# Mutations in an antibody Fv directed at a DUF3168 domain-containing protein

Target, a DUF3168 domain-containing protein: MLPIAPMPDVELVAIDLLAEVLDDSVTVGSEWPEDLAQHLPVVAVSLGPSGGSAIKAVTANRGLDIDVLAPTKGEARDLAALVSAHLIAAQGTKRPGAQIYGVDETSFIWLPDPVTNIPRYVLVMSMVVRPA

Starting Fv, numbered sequentially along each chain: VH: QVQLQQSDAELVKPGASVKISCKASGYTFTDRSIHWVKQKPEQGLEWIGYINPKFGRTKYNEKFKGKATLTADKSSSTAYMQLNSLTSEDSAVYFCKMSKDGYWGQGTTLTVSS VL: DIVMTQSQKFMSTSLGNRVSVTCKASQNVGRFLAWFQQKPGQSPKTLIYSATRRASGVPDRFTGSGSGTDFTLTINNVQSEDLAEYFCQQTHLPPRTFGGGTKLEIK

In silico complex, binder last:
Amino acid sequence: MLPIAPMPDVELVAIDLLAEVLDDSVTVGSEWPEDLAQHLPVVAVSLGPSGGSAIKAVTANRGLDIDVLAPTKGEARDLAALVSAHLIAAQGTKRPGAQIYGVDETSFIWLPDPVTNIPRYVLVMSMVVRPA
Amino acid sequence: QVQLQQSDAELVKPGASVKISCKASGYTFTDRSIHWVKQKPEQGLEWIGYINPKFGRTKYNEKFKGKATLTADKSSSTAYMQLNSLTSEDSAVYFCKMSKDGYWGQGTTLTVSS
Amino acid sequence: DIVMTQSQKFMSTSLGNRVSVTCKASQNVGRFLAWFQQKPGQSPKTLIYSATRRASGVPDRFTGSGSGTDFTLTINNVQSEDLAEYFCQQTHLPPRTFGGGTKLEIK
Repeated sequence: MLPIAPMPDVELVAIDLLAEVLDDSVTVGSEWPEDLAQHLPVVAVSLGPSGGSAIKAVTANRGLDIDVLAPTKGEARDLAALVSAHLIAAQGTKRPGAQIYGVDETSFIWLPDPVTNIPRYVLVMSMVVRPA
Repeated sequence: QVQLQQSDAELVKPGASVKISCKASGYTFTDRSIHWVKQKPEQGLEWIGYINPKFGRTKYNEKFKGKATLTADKSSSTAYMQLNSLTSEDSAVYFCKMSKDGYWGQGTTLTVSS
Repeated sequence: DIVMTQSQKFMSTSLGNRVSVTCKASQNVGRFLAWFQQKPGQSPKTLIYSATRRASGVPDRFTGSGSGTDFTLTINNVQSEDLAEYFCQQTHLPPRTFGGGTKLEIK
């Protein structure tokens, strides 16, 4: 009899990984901090609308929407590229509670915040995981 | 191997300024922030702030704004902390520390005495 | 400021025992908590970061656990070289405050 295990929280997996590898000066979380300007640069990770489904109760393909905000466009771009590189480099690795099989960057877009004009890049990533 | 080498102990008079150095080696200096920590024998550890040497961006404990100024020189891979308007309350051991699971410097003892 | 409380200032144990050092945050800090070891006359050494991650070169008998407000550093199979003071630090919001420390003695 196979044990019942829910699919990993991919949002938390990504946040934990990024918080581990990114410098202490980068704020990583699931939401924008309330005092955004005081916390820049910020990487905010959320489960995207293109979230996947369980495939034969073995793996899940999940979408991640990632906001990368920084004081300048260049800093935001460099940080976004670094975030994508770290997530892609996690392919084939095991994290607490999750085996990561595949990570792809599906979008990398300059999209400054229209209200504040704070520089922002938006990443869309996909991640294939199983419980581990 | 990663190392943070701090400048030698300082003995200074009240009202003076001092600049403590922290030379990094064994890693890419701009990849990690350098934190500064104050330790007095009976009062434990206090976080002073950090500097991100890639962009020169700093964050300070409000308690130390105006007292401490953090800088970094990329060409020499060295972070600095300047302490101004010294009083006996500034006598302590000061550490630099690399971010994350980073290494600590050996400490610099500052004694402020008339 | 987030207050970090280590309620036991002293702990005494014997070689080979298991000991747990606790740390409580005055508000939720997620998993943004570090543990440090400081032996007499030495600079601190990072043991644990991100609540559960061992720093490079730290023996696996040191484990960190907890999230939110309640955190524990567990030392299994205590060795004589573990005689030290242990500090927690929250790394969630500036100022990155430290706990008051817990001194571990070995009988």

All structures and changes in binding described here come from prediction, not measurement.

## Heavy Ser33Ala, light Tyr49Asn and light Arg53Asn

Heavy Ser33, in CDR-H1, hydrogen-bonds to target Asp23 through both side chain and backbone. Light Tyr49, in the framework, rests against target Glu20, while light Arg53, in CDR-L2, forms a salt bridge with that glutamate and lies near target Arg95 and Pro96. The predicted affinity conferred by Ser33Ala, Tyr49Asn and Arg53Asn together trails that of the running best, here the starting Fv.

Ala33 keeps only the backbone bond, Asn49 finds no lasting partner, and Asn53 merely grazes Glu20. Heavy Lys100 also loses its salt bridge to target Asp24. Poorer pairing with the target's carboxylates is a likely cause, though no single mutation can be blamed. The set is discarded.

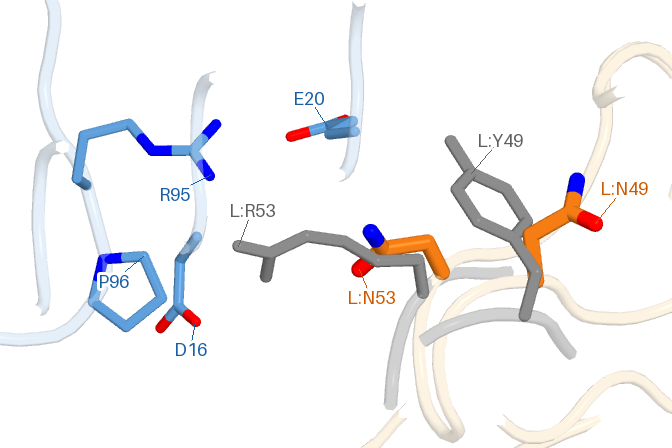
Light Arg53Asn and Tyr49Asn near target Asp16, Glu20, Arg95 and Pro96, with old side chains gray, new ones orange and target residues blue. The close-ups each come from a single predicted structure, whose polar contacts are dashed; some don't hold up in repeat predictions, and the text doesn't count them.

## Heavy His35Tyr

Heavy His35, in CDR-H1, sits against target Asp24 and hydrogen-bonds to it. It is through His35Tyr that the binder is modified, and its predicted affinity falls sharply.

No reliable bound arrangement emerges, so the new contacts are unknown. The longer tyrosine may not fit the space beside the aspartate. Histidine stays.

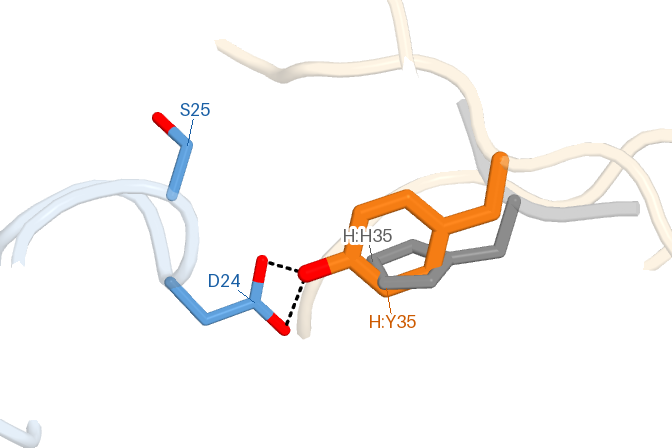
Heavy His35Tyr with target Asp24 and Ser25.

## Heavy Asp31Glu

Heavy Asp31, in CDR-H1, only brushes target Asp23. The change is Asp31Glu, and the binder's modelled hold on the target is neither appreciably tighter nor looser.

Glutamate is just as peripheral, although heavy His35 eases away from target Asp24. Lengthening a side chain that hardly reaches the target probably matters little, and the mutation is not kept.

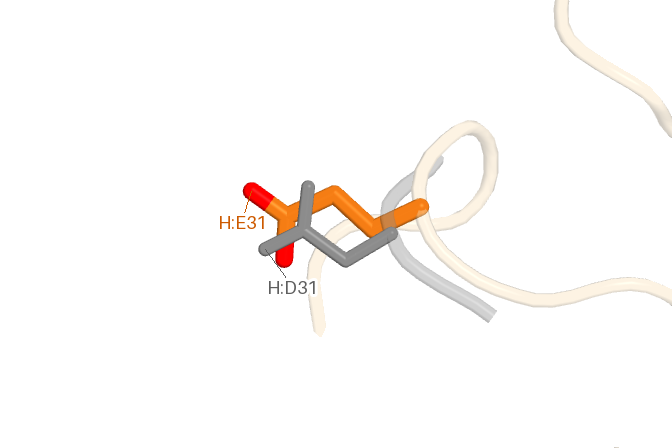
Heavy Asp31Glu, with no target residue near enough to be drawn.

## Heavy Arg57Ser

Heavy Arg57, in CDR-H2, lies against target Pro71 and forms a salt bridge with target Glu75. The affinity computed for Arg57Ser trails that of the running best.

Serine scarcely reaches Glu75, and heavy His35 loses its close fit with target Asp24. This helical glutamate appears to need a partner with length and positive charge, so arginine remains.

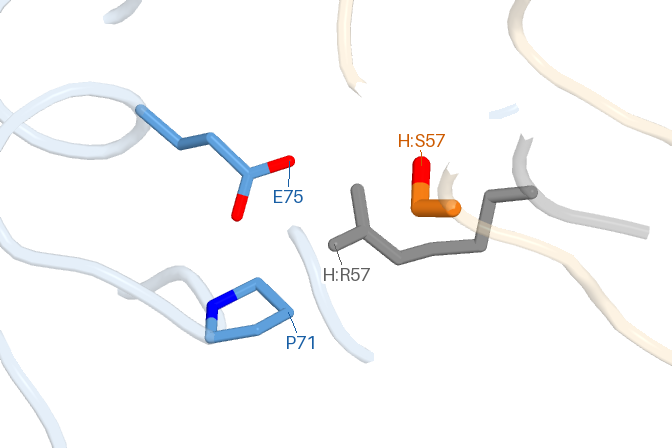
Heavy Arg57Ser with target Pro71 and Glu75.

## Light Arg31His

Light Arg31, in CDR-L1, lies along target Asp16 and pairs with its charge. With Arg31His, the binder's predicted affinity falls.

Histidine makes no persistent contact. Shorter and mostly uncharged at neutral pH, it is probably unable to replace the salt bridge to this helix. Arginine is retained.

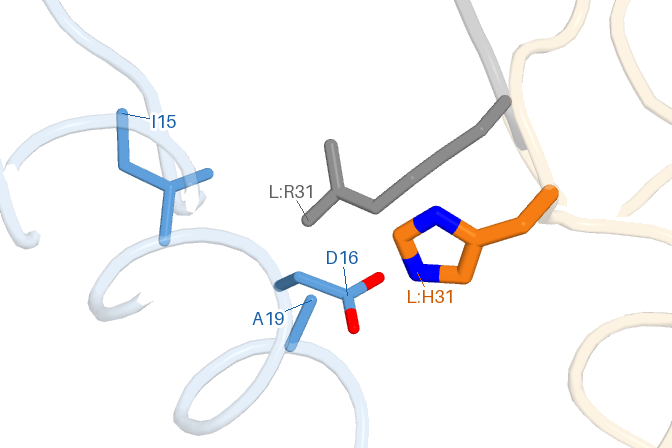
Light Arg31His with target Ile15, Asp16 and Ala19.

## Heavy Phe55Leu, heavy Lys59Ser and light Phe32Leu

In CDR-H2, heavy Phe55 leans on target Glu75 and heavy Lys59 hydrogen-bonds to the backbone of target Gln38. Light Phe32, in CDR-L1, covers target Ala19. The changes are Phe55Leu, Lys59Ser and Phe32Leu, and the predicted hold on the target is about the same.

Leu55 only skims Glu75 and Ser59 has no stable partner, but Leu32 still covers Ala19. Heavy Arg57 gains contact with target Pro41, and light Arg31 with target Leu12, while heavy Lys100 loses its backbone bond to target Asp24. Gains may offset losses. The set is not adopted.

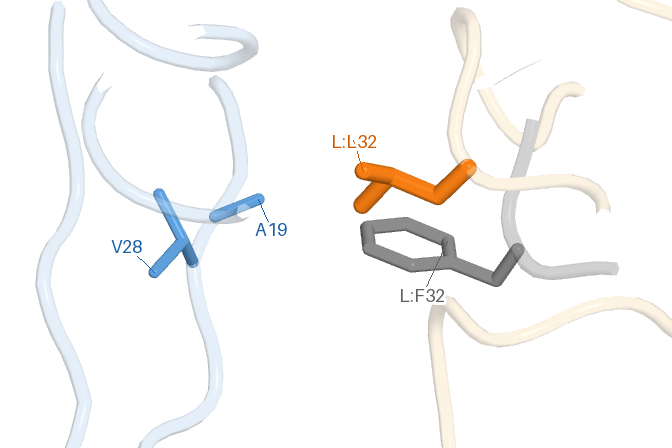
Light Phe32Leu with target Ala19 and Val28.

## Heavy Lys59Gly

Heavy Lys59 still donates its hydrogen bond to the backbone of target Gln38. The predicted affinity conferred by Lys59Gly trails that of the running best by a wide margin.

The complex cannot be modelled with confidence. The missing bond seems an insufficient explanation, since serine also gives it up in the preceding design, albeit alongside other mutations. Glycine's flexibility may unsettle CDR-H2. Lysine stays.

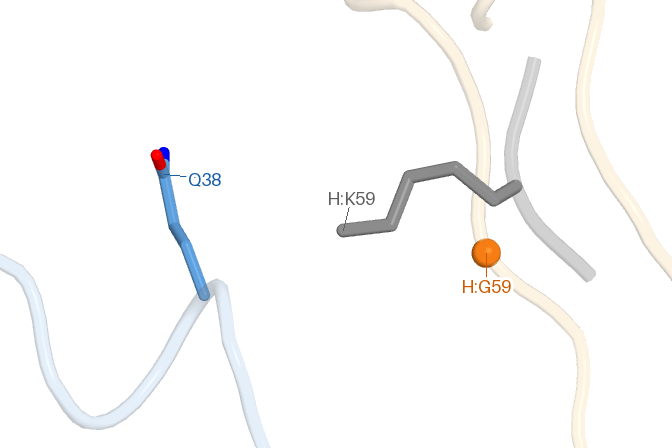
Heavy Lys59Gly with target Gln38.

## Light Tyr49Lys

The ring of light Tyr49 rests against target Glu20. It is through Tyr49Lys that the binder is modified, and its predicted affinity rises.

Lysine makes no lasting contact, so direct interactions do not explain the gain. Elsewhere, heavy Ser99 gains hydrogen bonds to target Asp24, heavy Lys100 loses its backbone bond there, and light Arg53 no longer sits close to the like-charged target Arg95. A positive charge near an acidic surface may help at a distance, which the earlier asparagine could not offer. This design becomes the running best.

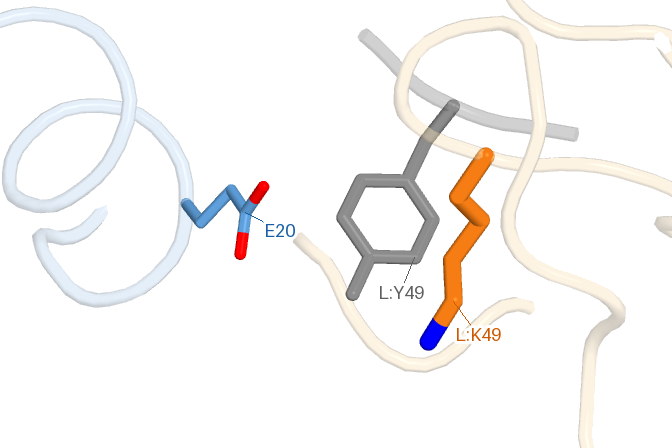
Light Tyr49Lys with target Glu20.

## Heavy Asn52Tyr, light Pro94Leu and light Arg96Lys

Heavy Asn52, in CDR-H2, touches and hydrogen-bonds to target Ser25. In CDR-L3, light Pro94 has no regular partner, and light Arg96 forms a salt bridge with target Asp24. The changes are Asn52Tyr, Pro94Leu and Arg96Lys, and the computed hold on the target is tighter.

Tyr52 settles against target Asp23, and Lys96 bonds to the backbone of Asp24 in place of the salt bridge. Leu94 meets target His39 and forms a backbone hydrogen bond with it, perhaps because leucine has the amide hydrogen that proline lacks. Heavy Lys54 gains a salt bridge to target Asp78 and heavy Arg57 now bonds to Ser25, while heavy His35 loses its bond to Asp24. The broader interface may explain the gain, but the credit cannot be divided. All three mutations are carried forward.

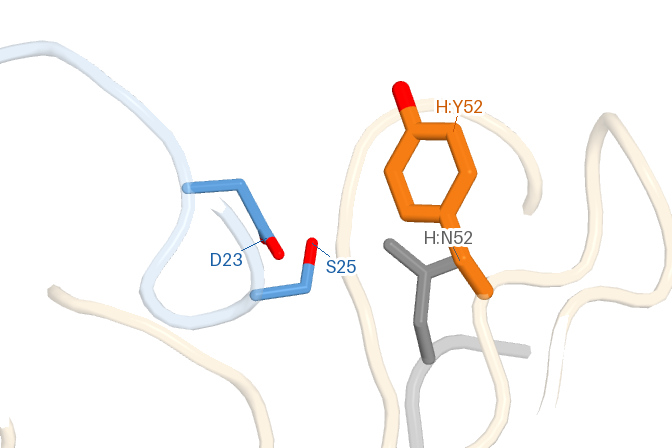
Heavy Asn52Tyr with target Asp23 and Ser25.

## Heavy Tyr52Phe

Heavy Tyr52 lies against target Asp23. The predicted affinity conferred by Tyr52Phe roughly equals that of the running best.

Phenylalanine makes the same contact, suggesting that the ring provides it and the hydroxyl adds little. Tyrosine is left in place.

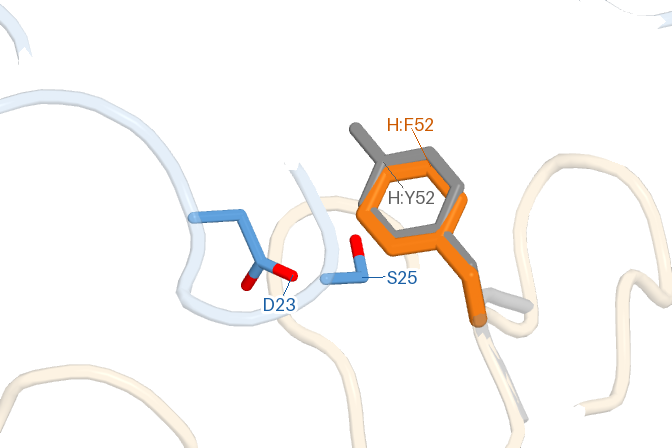
Heavy Tyr52Phe with target Asp23 and Ser25.

## Heavy Tyr50Ser, heavy Ser99Thr and light Leu93Thr

Heavy Tyr50, in CDR-H2, abuts target Ser25. Heavy Ser99, in CDR-H3, hydrogen-bonds to target Asp23 and Asp24, and light Leu93, in CDR-L3, touches target His39. With Tyr50Ser, Ser99Thr and Leu93Thr, the binder's predicted affinity falls steeply.

Ser50 and Thr93 lose touch with the target, and Thr99 still bonds to Asp23 but only rests against Asp24. The Fv shifts, and heavy Lys59 trades its bonds to the backbone of target Ala37 and Gln38 for a bond to that of Ser25. Lost bulk and a branched residue in a snug polar site could each contribute. None is kept.

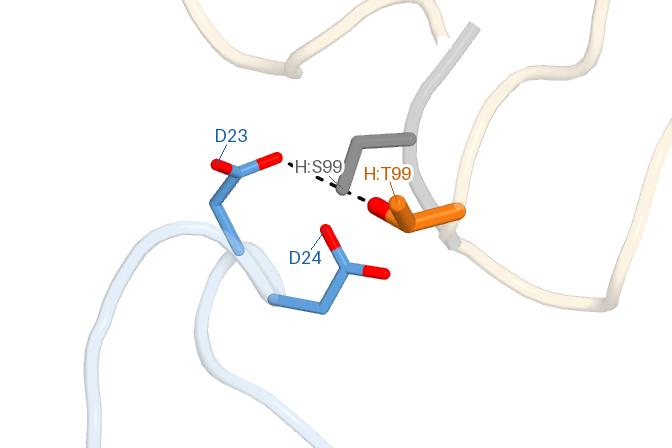
Heavy Ser99Thr with target Asp23 and Asp24.

## Light Gly30Tyr

Light Gly30, in CDR-L1, has no side chain and no consistent contact with the target. The change is Gly30Tyr, and the modelled hold is tighter.

Tyrosine nestles against target Leu12, Ile15 and Gly29 and hydrogen-bonds to the side chain and backbone of target Ser30. Light His92 also gains a bond to the backbone of target Val28, and light Ser50 to that of target Ala19. A ring with a polar tip probably suits this unused hydrophobic patch with its polar rim. The mutation joins the running best.

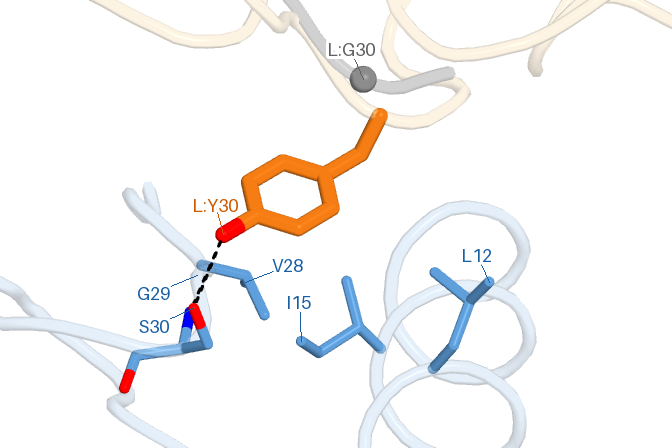
Light Gly30Tyr with target Leu12, Ile15, Val28, Gly29 and Ser30.

## Light Phe32Gln

Light Phe32 now touches both Ala19 and Val28 of the target. The predicted affinity conferred by Phe32Gln exceeds that of the running best.

Glutamine keeps the Ala19 contact and hydrogen-bonds to the backbone of Val28, although light Ser50 loses its bond to Ala19. Its amide probably satisfies an exposed strand backbone, which neither phenylalanine nor the earlier leucine can do with its side chain. The mutation is carried forward.

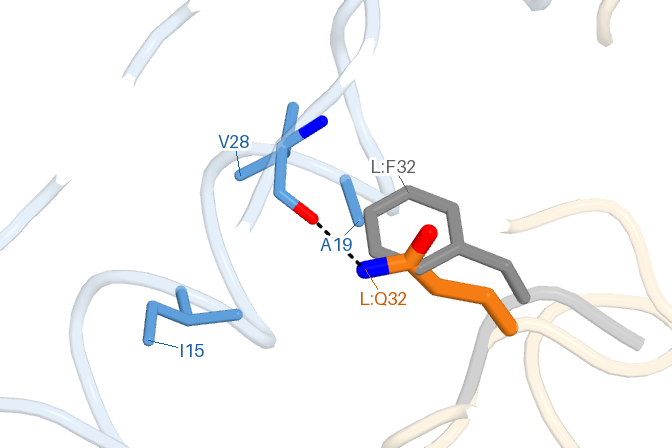
Light Phe32Gln with target Ile15, Ala19 and Val28.

## Heavy Asp31Gly

Heavy Asp31 remains at the fringe, just brushing target Asp23. It is through Asp31Gly that the binder is modified, and its predicted affinity holds about steady.

Glycine is equally marginal. Together with the glutamate result, this suggests that the side chain here contributes little. Aspartate stays.

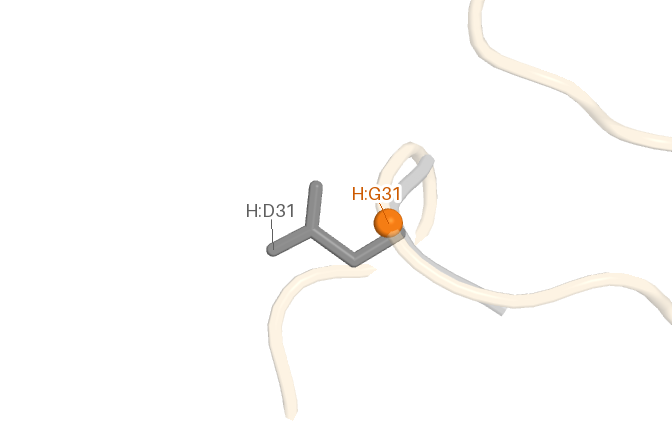
Heavy Asp31Gly, with no target residue within drawing range.

## The resulting Fv

The best design overall carries heavy Asn52Tyr and light Gly30Tyr, Phe32Gln, Tyr49Lys, Pro94Leu and Arg96Lys. Its interface is modelled with confidence, and its predicted binding is far stronger than that of the starting Fv.

Its sequences are: VH: QVQLQQSDAELVKPGASVKISCKASGYTFTDRSIHWVKQKPEQGLEWIGYIYPKFGRTKYNEKFKGKATLTADKSSSTAYMQLNSLTSEDSAVYFCKMSKDGYWGQGTTLTVSS VL: DIVMTQSQKFMSTSLGNRVSVTCKASQNVYRQLAWFQQKPGQSPKTLIKSATRRASGVPDRFTGSGSGTDFTLTINNVQSEDLAEYFCQQTHLLPKTFGGGTKLEIK

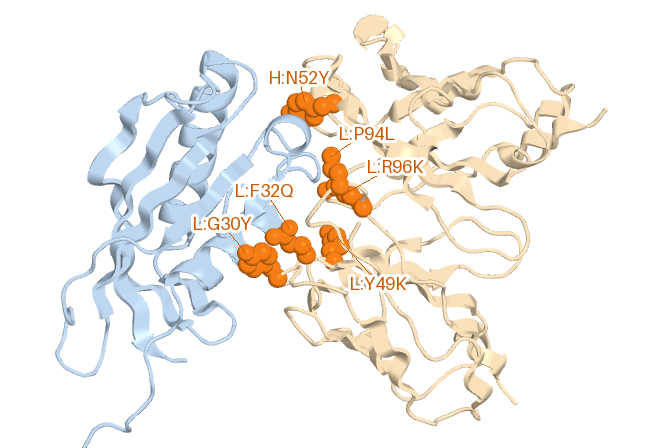
The whole final complex, with the target pale blue, the binder pale orange and side chains that differ from the start as orange spheres.

## What the predictions favor against this target

The predictions favor long, positive side chains facing the target's helical acids: light Arg31 at Asp16, heavy Arg57 at Glu75 and, on less direct evidence, light Arg53 at Glu20, with light Lys49 nearby. The target's Asp23–Ser25 loop is held by hydrogen bonds from heavy Ser33, Ser99 and Lys100 and light Lys96, flanked by aromatic rings at heavy 50 and 52.

Tyrosine at light 30 suits the patch around target Leu12 and Ile15, and glutamine at light 32 suits the backbone of target Val28. Heavy Lys59 and the leucines at light 93 and 94 engage target Ala37 to His39. Heavy 31 tolerates both substitutions tried.

The predictions disfavor replacing the salt-bridging arginines at light 31 and heavy 57 with short, neutral residues, placing tyrosine at heavy 35 or glycine at heavy 59, and shrinking heavy Tyr50 and light Leu93 while adding a branch at heavy 99.